An arginine at the start of a helix stood out on the target, the phosphocarrier protein HPr from Sporomusaceae. It offered a positive charge beside a patch of hydrophobic side chains, with polar residues farther along the same helix. The binder was an antibody Fv, numbered here sequentially along each chain.

Target sequence: MELNLEIQNRAGLHARPAAMFSQKSNAFKSNIMIYKDGKSANAKSIISVMGLGVKKGDILLVKIDGSDAAEAGTALQKIVDEKFGEE

Starting design: VH: EVQLVQSGAEVKKPGASVKVSCKASGYTFTDYWIHWVRQAPGQGLEWIGGIYPGNGNTKYRQKFQGRVTMTADTSTSTVYMELSSLRSEDTAVYYCARLGGEDDSYYFDFYFGVWGQGTLVTVSS VL: DVQVTQSPSSLSASVGDRVTITCRSSQSLPPNILKLLLSWYLHKPGKAPQLLIYEASNRASGVPDRFSGSGSGTDFTLTISSLQPEDFATYYCMQNFELLVTFGQGTKVEIK

A model of the two together, with the target as the first chain:
């Protein structure tokens, strides 16, 4: 399963948004990989997610493989759309 | 009110298994991780593992891998922790705890705001 | 191997004393991430553990303001500004890293 997420919050995937993205990803059995500018990260690793340097306006390609891939995609789209509960 | 209510005390012989239950109420059961923590006599708190009831996904401390099984029953809002091949060192009070605060604040789920009352498991010959 | 090292292992103090307990994480993370993952608990015999401080410095609901938490780098501190008789307990710090949970070994606080 693939989806594109446009990051809309001011901080991008720094600190708390990165921790929240990783925590949500860890609720699912699926393998979840995110991609930006030819670099990849395991969505379940806070350190790897921060390492992509994702900023407001960036588009992430998300590849999800596993039995709960659809649920994971929906959940990740939701927290991104809600801007991680911030501006 | 968010509550976790555990099953009663157990006495087991070495080599047996024990299955402790933790019944959740007052929140959306499938949205929150439930973890298990134990305290043996004279010891500190020791994490065992956790389960995400929404899909049954688990994480176990390496020490317990192969001996612990956690399951969830969404129809009764109950999680179970089964520990097999019991030893005297497994004598402890076992707690379930939910990630998150006392209210619904799952965006900040790095801590345990709600705990079960504890279940004493005694392993003796 | 992530470790959360707590000190002291025990202490004795009088009512009204200021008490400080420290917790050091071996996890190599940016400080602004590490503090999100750190919490403090109170545990009395025969009772469930009780959350005191979450995200290193936020008091949980109903926790008296004599309890405070702070952190610098990998070092975290729980402070009781004026110890009360009901504060006799064992205190634990905890780190939750990617759903792998580690408790400190605990600090037993005895009131003289």
């Amino acid at each position: 399963m693939e989806l594109n997420l446009e990051i809309q919050n001011r901080a991008g995937l720094h600190a708390r948004p990165a921790a929240m993205f990783s925590q949500k990803s860890n609720a699912f059995k699926s393998n979840i990989m995110i991609y930006k500018d030819g670099k990849s990260a395991n969505a379940k690793s806070i350190i790897s997610v921060m390492g992509l340097g994702v900023k407001k306006g960036d588009i992430l390609l998300v590849k999800i493989d596993g039995s709960d891939a659809a649920e994971a995609g929906t959940a990740l789209q939701k927290i991104v759309d809600e801007k991680f509960g911030e501006e | 009110e968010v509550q976790l209510v555990q099953s009663g005390a157990e006495v087991k012989k070495p080599g047996a298994s024990v299955k402790v239950s933790c019944k959740a109420s007052g929140y959306t059961f499938t949205d929150y991780w439930i973890h298990w923590v134990r305290q043996a006599p004279g010891q500190g708190l020791e994490w065992i593992g956790g389960i995400y009831p929404g899909n049954g996904n688990t994480k176990y401390r390496q020490k317990f891998q192969g001996r612990v099984t956690m399951t969830a029953d969404t129809s009764t809002s109950t999680v179970y922790m089964e520990l097999s091949s019991l030893r005297s060192e497994d004598t402890a009070v076992y707690y379930c705890a939910r990630l998150g605060g006392e209210d619904d604040s799952y965006y900040f789920d790095f801590y345990f705001g709600v705990w079960g009352q504890g279940t004493l498991v005694t392993v003796s010959s | 191997d992530v470790q959360v090292t707590q000190s002291p292992s025990s202490l004795s103090a009088s009512v009204g004393d200021r008490v400080t307990i420290t917790c050091r994480s071996s996890q190599s993370l940016p400080p602004n991430i590490l503090k999100l993952l750190l919490s403090w608990y109170l545990h009395k015999p025969g009772k469930a553990p009780q959350l005191l401080i979450y995200e290193a410095s936020n008091r949980a609901s109903g926790v008296p303001d004599r309890f405070s938490g702070s952190g610098s780098g990998t070092d975290f501190t729980l402070t009781i500004s004026s110890l009360q008789p009901e504060d006799f307990a064992t205190y634990y710090c905890m780190q939750n890293f990617e759903l792998l949970v580690t408790f400190g070994q605990g600090t037993k606080v005895e009131i003289k």

At the start, light-chain Glu55 formed a salt bridge with that arginine, target Arg16, while CDR-L1 and CDR-L3 covered target Ile46, Ile47 and Met50. The heavy chain followed the target from Ala19 to the loop at Lys29. All structures and outcomes here came from computation, not from experiments. Each variant was built on the running best and compared with it, and only improvements were carried forward.

The first variant paired heavy-chain Gly56Asp and Asn57Leu in CDR-H2, and the predicted result was a large loss in binding. Position 56 had no lasting contact before or after, while the leucine kept the contact with target Lys29 and added Ala27. Those contacts do not explain the drop, though the loop may have needed glycine's flexibility or asparagine's polarity.

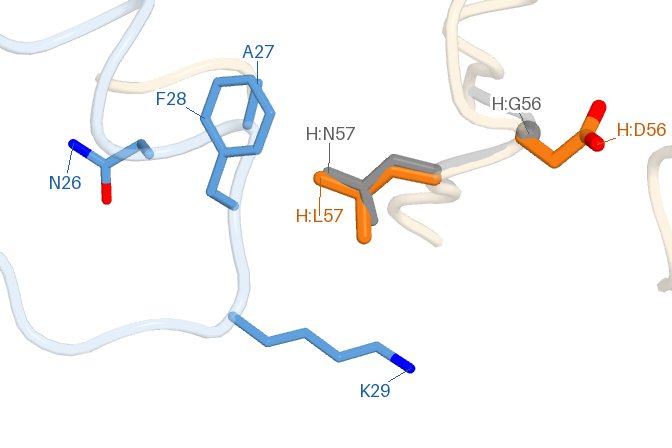
Heavy-chain Gly56Asp and Asn57Leu, with the old binder laid onto the new pose, old side chains gray, new ones orange and target Asn26 to Lys29 blue. Only one of the repeated predictions is pictured each time, with dashes for its possible hydrogen bonds; the text goes by what most predictions agree on, which may be fewer bonds.

In the model, light-chain Asn32Tyr appeared to leave the antibody no better or worse at binding. The CDR-L1 asparagine had only grazed target Ala15, whereas the tyrosine rested against Ala15 and Met50. Covering more hydrophobic surface here brought no evident benefit.

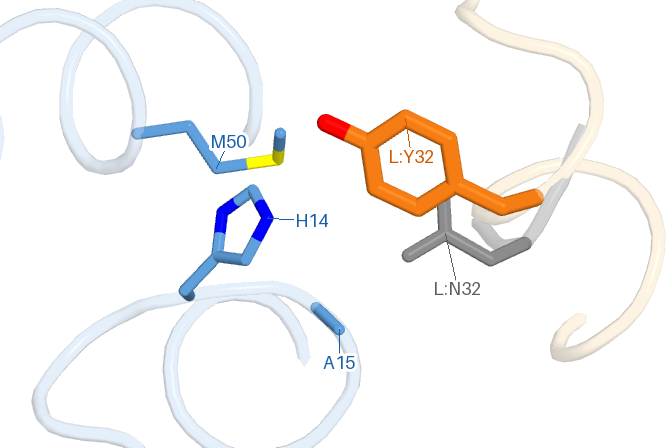
Light-chain Asn32Tyr beside target His14, Ala15 and Met50.

Heavy-chain Leu99Arg with light-chain Pro30Met made a much weaker predicted binder. In CDR-H3, the arginine hydrogen-bonded to target Gln23, which the leucine had only brushed. In CDR-L1, the methionine reached target Ile47, where proline had made no stable contact. Burying a charge or loosening a proline-stiffened loop may have cost more than these additions returned.

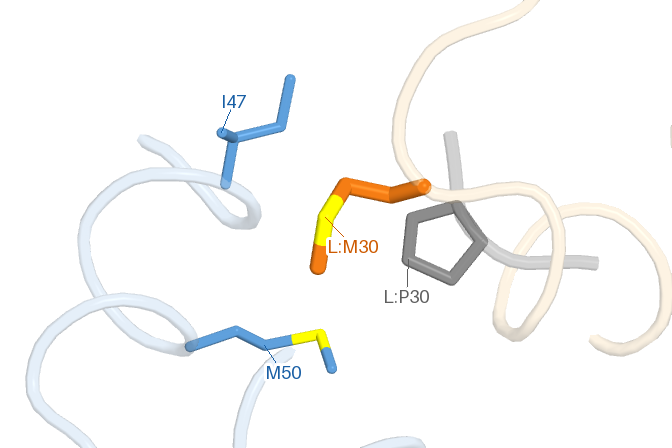
Light-chain Pro30Met with target Ile47 and Met50.

For light-chain Glu55Trp and Leu99His, the computed call was a loss. Tryptophan in CDR-L2 lay against target Arg16 but could not replace the salt bridge. Histidine in CDR-L3 kept leucine's contacts with target Gln23 and Asn26 and added a hydrogen bond to the Gln23 backbone. Nearby, light-chain Glu98 met target Asn26 but lost its bond to the Ile46 backbone. Either broken polar interaction could have contributed.

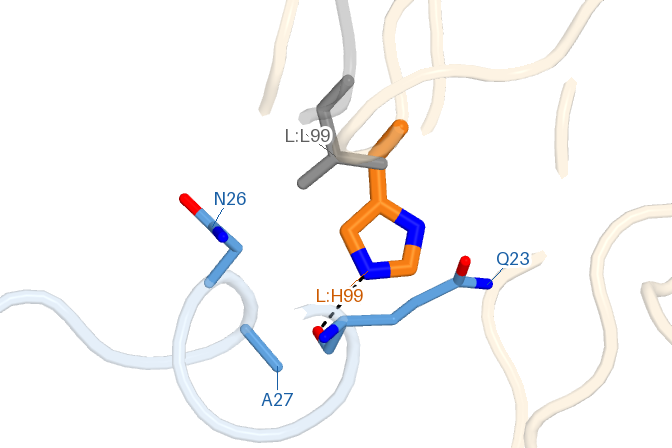
Light-chain Leu99His near target Gln23, Asn26 and Ala27.

Light-chain Ser28Thr and Leu99Glu appeared to leave modelled binding about where it was. Position 28, in CDR-L1, had no regular partner on the target either way. The glutamate gave up leucine's contact with target Asn26 but stayed against Gln23 and hydrogen-bonded to it, suggesting that this position could accept a polar side chain.

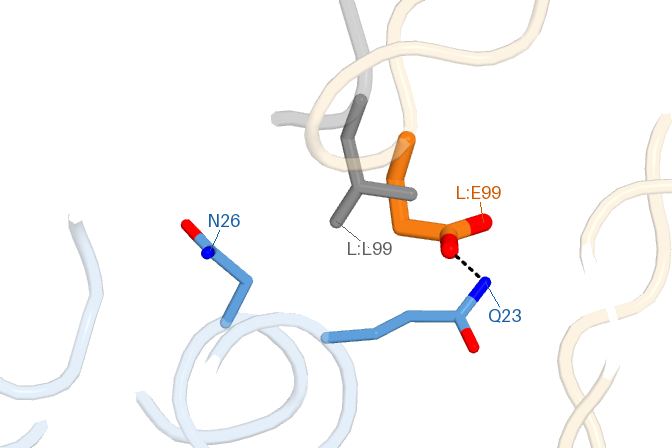
Light-chain Leu99Glu alongside target Gln23 and Asn26.

Heavy-chain Phe110His with light-chain Glu98Thr left the antibody a weaker binder in the prediction. The CDR-H3 histidine preserved the ring's contacts with target Ala19 and Gln23 and added a hydrogen bond to the latter. The shorter threonine in CDR-L3 lost glutamate's packing and backbone hydrogen bond at target Ile46, merely skimming Asn26 and Lys44. That lost hold is a plausible cause, although the more polar ring may also have mattered.

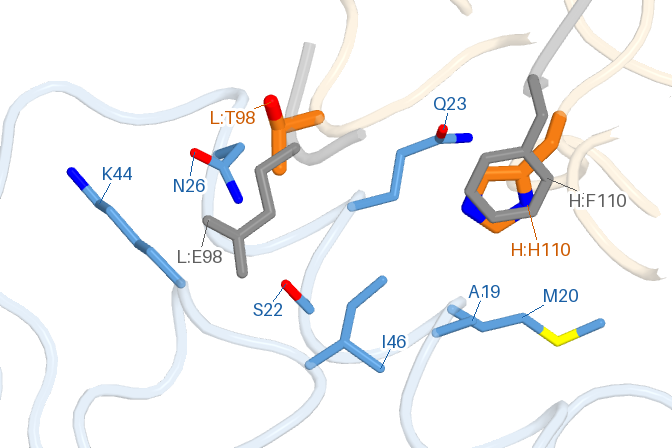
Heavy-chain Phe110His and light-chain Glu98Thr among target residues including Ala19, Gln23, Asn26, Lys44 and Ile46.

The prediction for heavy-chain Asn57Gln and Lys59Asn was a loss in binding. Glutamine stayed against target Lys29 and also reached Ala27, but shortening the lysine removed its hydrogen bond to target Asn26. This end of CDR-H2 may need a long donor to span the gap.

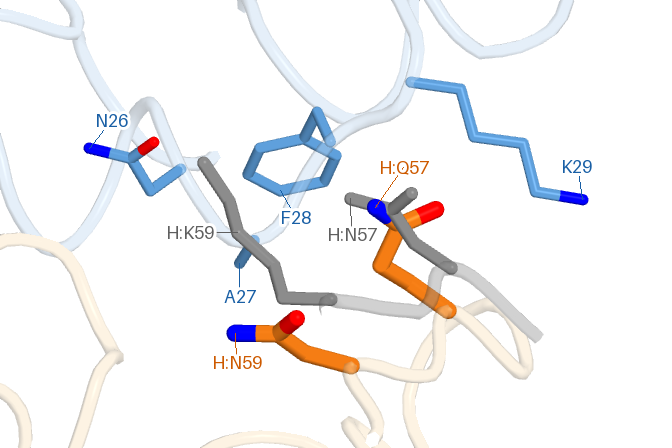
Heavy-chain Asn57Gln and Lys59Asn facing target Asn26, Ala27, Phe28 and Lys29.

In the model, heavy-chain Asn55Ser appeared to make the antibody better at binding. Serine kept the hydrogen bond to the backbone of target Ala27, gave up the one to Asp68 and settled against Phe28. Heavy-chain Asn57 also gained packing with target Phe28 and a bond to its backbone. The smaller side chain probably let CDR-H2 sit more snugly over the end of the helix. This variant became the running best.

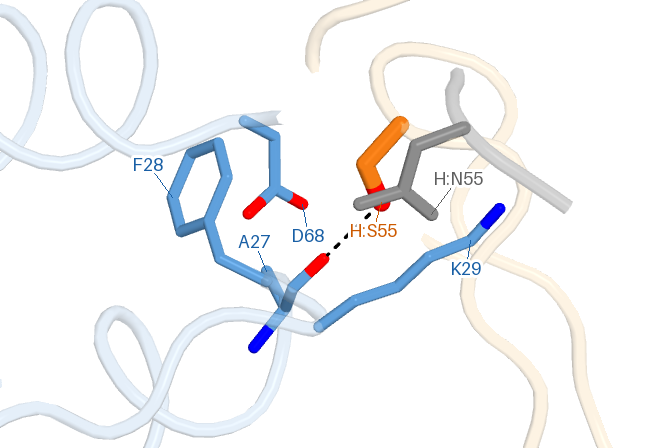
Heavy-chain Asn55Ser with target Ala27, Phe28, Lys29 and Asp68.

Heavy-chain Tyr107Asn with light-chain Leu36Tyr gave about as good a predicted binder. The CDR-H3 position lost its contact with target Gly85, and the new CDR-L1 tyrosine kept target Arg16 but let go of Ala15. Light-chain Pro30 meanwhile came against target Met50, so the losses were perhaps minor or offset.

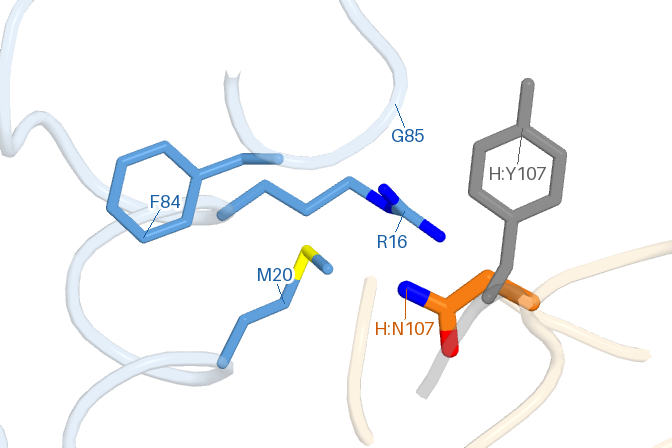
Heavy-chain Tyr107Asn shown with target Arg16, Met20, Phe84 and Gly85.

The computed call for light-chain Glu55Asp was essentially no change. Aspartate is shorter than glutamate, yet it still formed the salt bridge with target Arg16. The negative charge seemed to matter more than the exact reach.

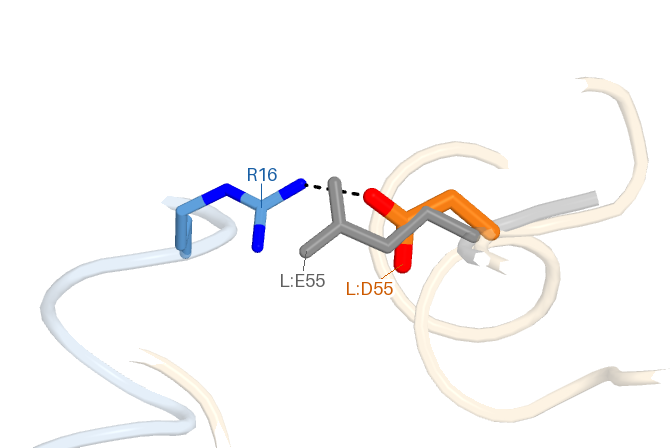
Light-chain Glu55Asp opposite target Arg16.

Heavy-chain Ser105Ile appeared neither to help nor to hurt modelled binding. Neither side chain at this CDR-H3 position engaged the target consistently, which probably explains why a small polar residue and a bulkier hydrophobic one served equally well.

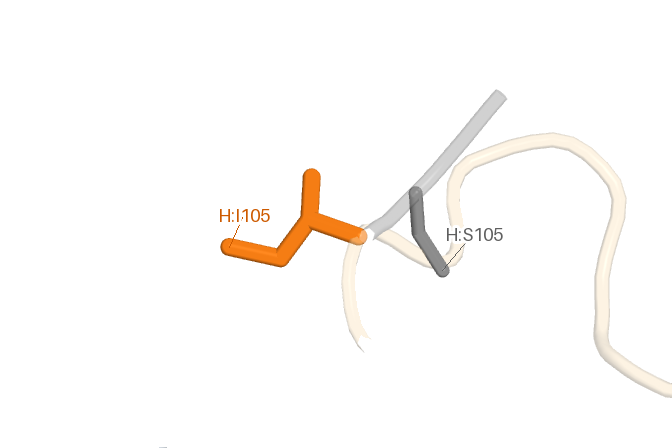
Heavy-chain Ser105Ile, with no target residue near enough to be drawn.

Heavy-chain Tyr52Asp left a far weaker predicted binder. The CDR-H2 tyrosine had hydrogen-bonded to target Lys24 and lain against Ala27, and aspartate did neither. Heavy-chain Ser55 and Asn57 also lost their existing bonds to the target backbone from Asn26 to Phe28. A new bond from heavy-chain Asn57 to the target Ala27 backbone and a salt bridge from heavy-chain Asp31 to target Lys78 did not compensate. The ring apparently helped seat the whole loop.

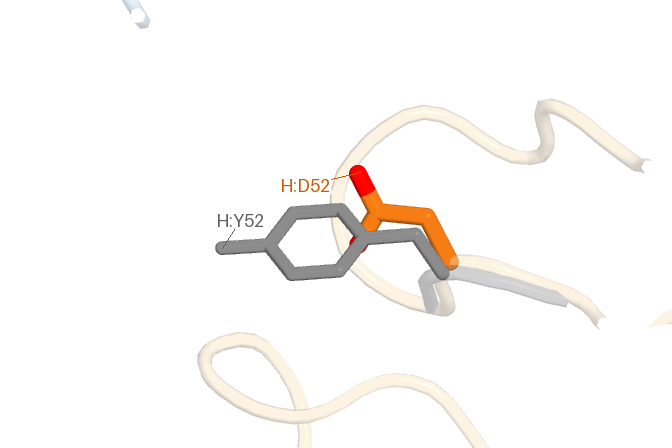
Heavy-chain Tyr52Asp, with the old binder laid onto the new pose and no target residue close enough to draw.

For heavy-chain Tyr52Lys and Lys59Gly, the prediction was a large loss. The new lysine still touched target Ala27 but lacked tyrosine's hydrogen bond to Lys24, and glycine had no side chain with which to hold target Asn26. Heavy-chain Tyr107 picked up contact with target Lys24, but the missing CDR-H2 interactions likely counted for more.

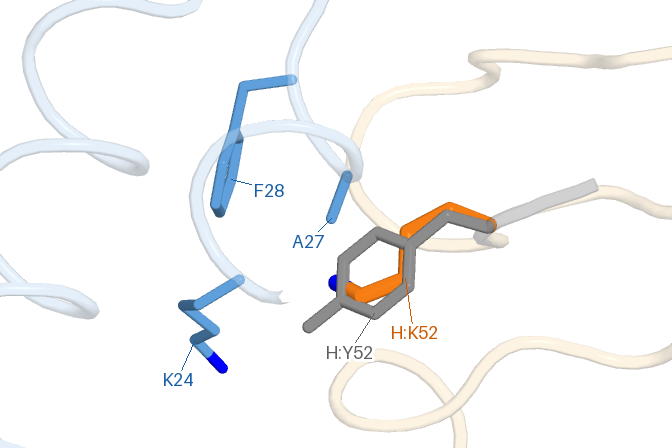
Heavy-chain Tyr52Lys near target Lys24, Ala27 and Phe28.

In the model, heavy-chain Tyr52Asp with light-chain Leu99His appeared to make binding much worse. The aspartate only grazed target Ala27 and Phe28, and heavy-chain Asn57 exchanged its bonds to the target Asn26 and Phe28 backbones for bonds to the Ala27 backbone and Asp68. The histidine added contact with target Ala27 and a bond to the Gln23 backbone. Since Tyr52Asp had fared similarly alone, it was probably the main cause.

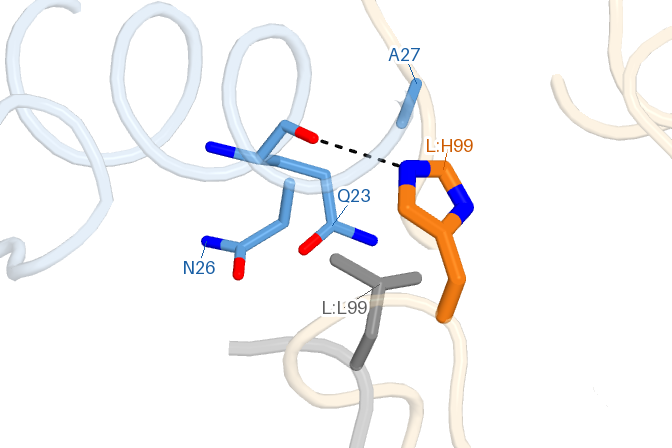
Light-chain Leu99His beside target Gln23, Asn26 and Ala27.

Heavy-chain Phe108Asn with light-chain Asn32Glu produced a stronger predicted binder. The CDR-H3 phenylalanine had leaned on target Met20, Lys24 and Ile79. Asparagine kept only Met20 of these, but hydrogen-bonded to its backbone and to Gln23. The CDR-L1 glutamate made firmer contact with target Ala15. An amide may suit the polar groups along this helix, though the effects of the substitutions could not be separated. Both joined the running best.

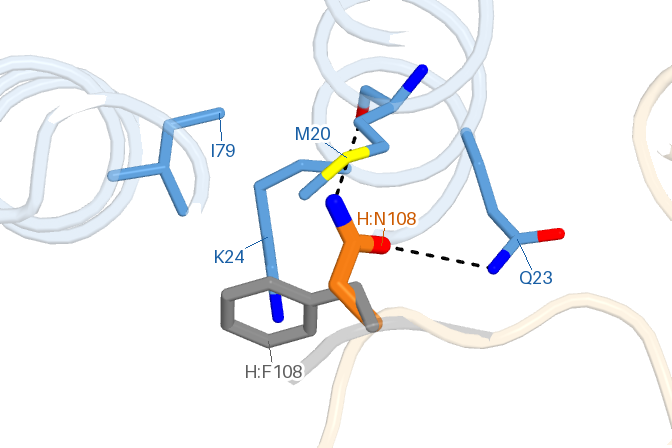
Heavy-chain Phe108Asn among target Met20, Gln23, Lys24 and Ile79.

The computed call for light-chain Leu36Lys and Glu55His was a loss. Lysine stayed against target Arg16 but lost Ala15, and histidine replaced the Arg16 salt bridge with a glancing touch. Light-chain Glu32 also left target Ala15, and light-chain Asn96 lost a hydrogen bond to target Gln23. Removing an acid while adding a positive charge beside an arginine was probably a poor electrostatic match.

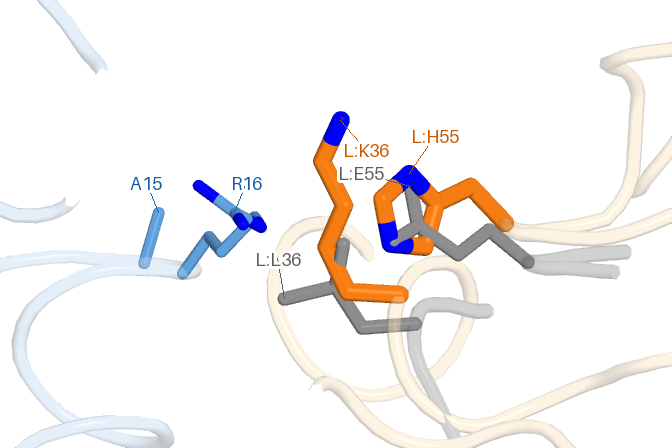
Light-chain Leu36Lys and Glu55His with target Ala15 and Arg16.

Heavy-chain Asp109Tyr with light-chain Leu99Thr appeared to improve modelled binding. The CDR-H3 position kept the hydrogen bond from its backbone to target Gln23 but lost a salt bridge with Arg16. Threonine retained contact with target Asn26 and released Gln23, and light-chain Asn96 lost its bond to that glutamine. These contacts do not explain the gain. Both substitutions were carried forward.

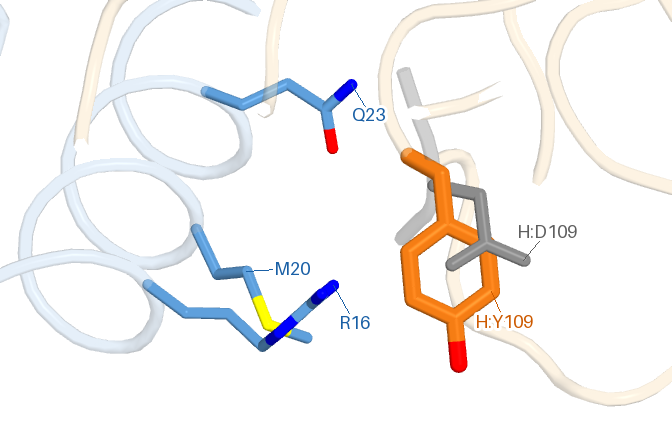
Heavy-chain Asp109Tyr near target Arg16, Met20 and Gln23.

That variant was the overall best and was predicted to bind far better than the start. It carried heavy-chain Asn55Ser, Phe108Asn and Asp109Tyr, together with light-chain Asn32Glu and Leu99Thr.

Final design: VH: EVQLVQSGAEVKKPGASVKVSCKASGYTFTDYWIHWVRQAPGQGLEWIGGIYPGSGNTKYRQKFQGRVTMTADTSTSTVYMELSSLRSEDTAVYYCARLGGEDDSYYNYFYFGVWGQGTLVTVSS VL: DVQVTQSPSSLSASVGDRVTITCRSSQSLPPEILKLLLSWYLHKPGKAPQLLIYEASNRASGVPDRFSGSGSGTDFTLTISSLQPEDFATYYCMQNFETLVTFGQGTKVEIK

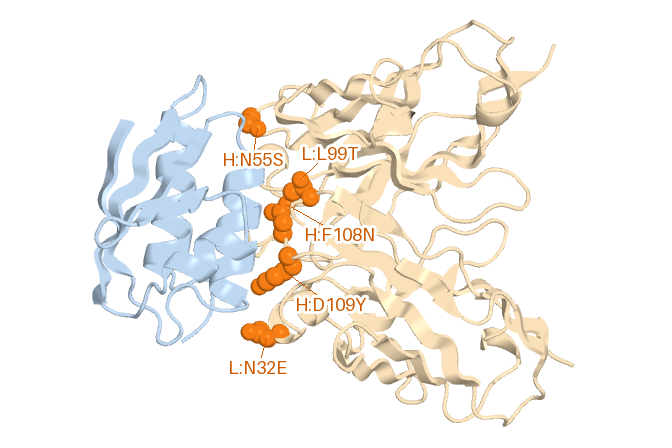
The final complex, with the target pale blue, the binder pale orange and side chains that differ from the start as orange spheres.

Against this target, the predictions favored a CDR-H2 fitted closely to the stretch from Lys24 to Lys29. That meant tyrosine at heavy-chain 52 for packing and hydrogen bonding, and a small serine at heavy-chain 55, the only substitution to give a gain on its own. Paired variants also supported keeping heavy-chain Asn57 for the exposed target backbone and the long heavy-chain Lys59 for target Asn26.

Elsewhere, the favored design placed an acid of either length at light-chain 55 against target Arg16, and light-chain Glu98 at the backbone of target Ile46. Hydrophobic light-chain Leu29, Pro30, Ile33 and Phe97 covered the target's Ile46, Ile47 and Met50 patch. Aromatic heavy-chain Phe110 lay along target Ala19, Met20 and Gln23, while heavy-chain Tyr106 and the apparently replaceable Tyr107 reached target Ile79. Heavy-chain Asn108 with light-chain Glu32, and heavy-chain Tyr109 with light-chain Thr99, earned support only as pairs, and the first pair showed no persistent target contacts in the final model.

The predictions argued against a charged residue at heavy-chain 52 and, less directly, against shortening heavy-chain Lys59 or removing the acids at light-chain 55 and 98. They favored preserving these anchors over simply adding contacts, since several variants touched more of the target and fared no better, or much worse.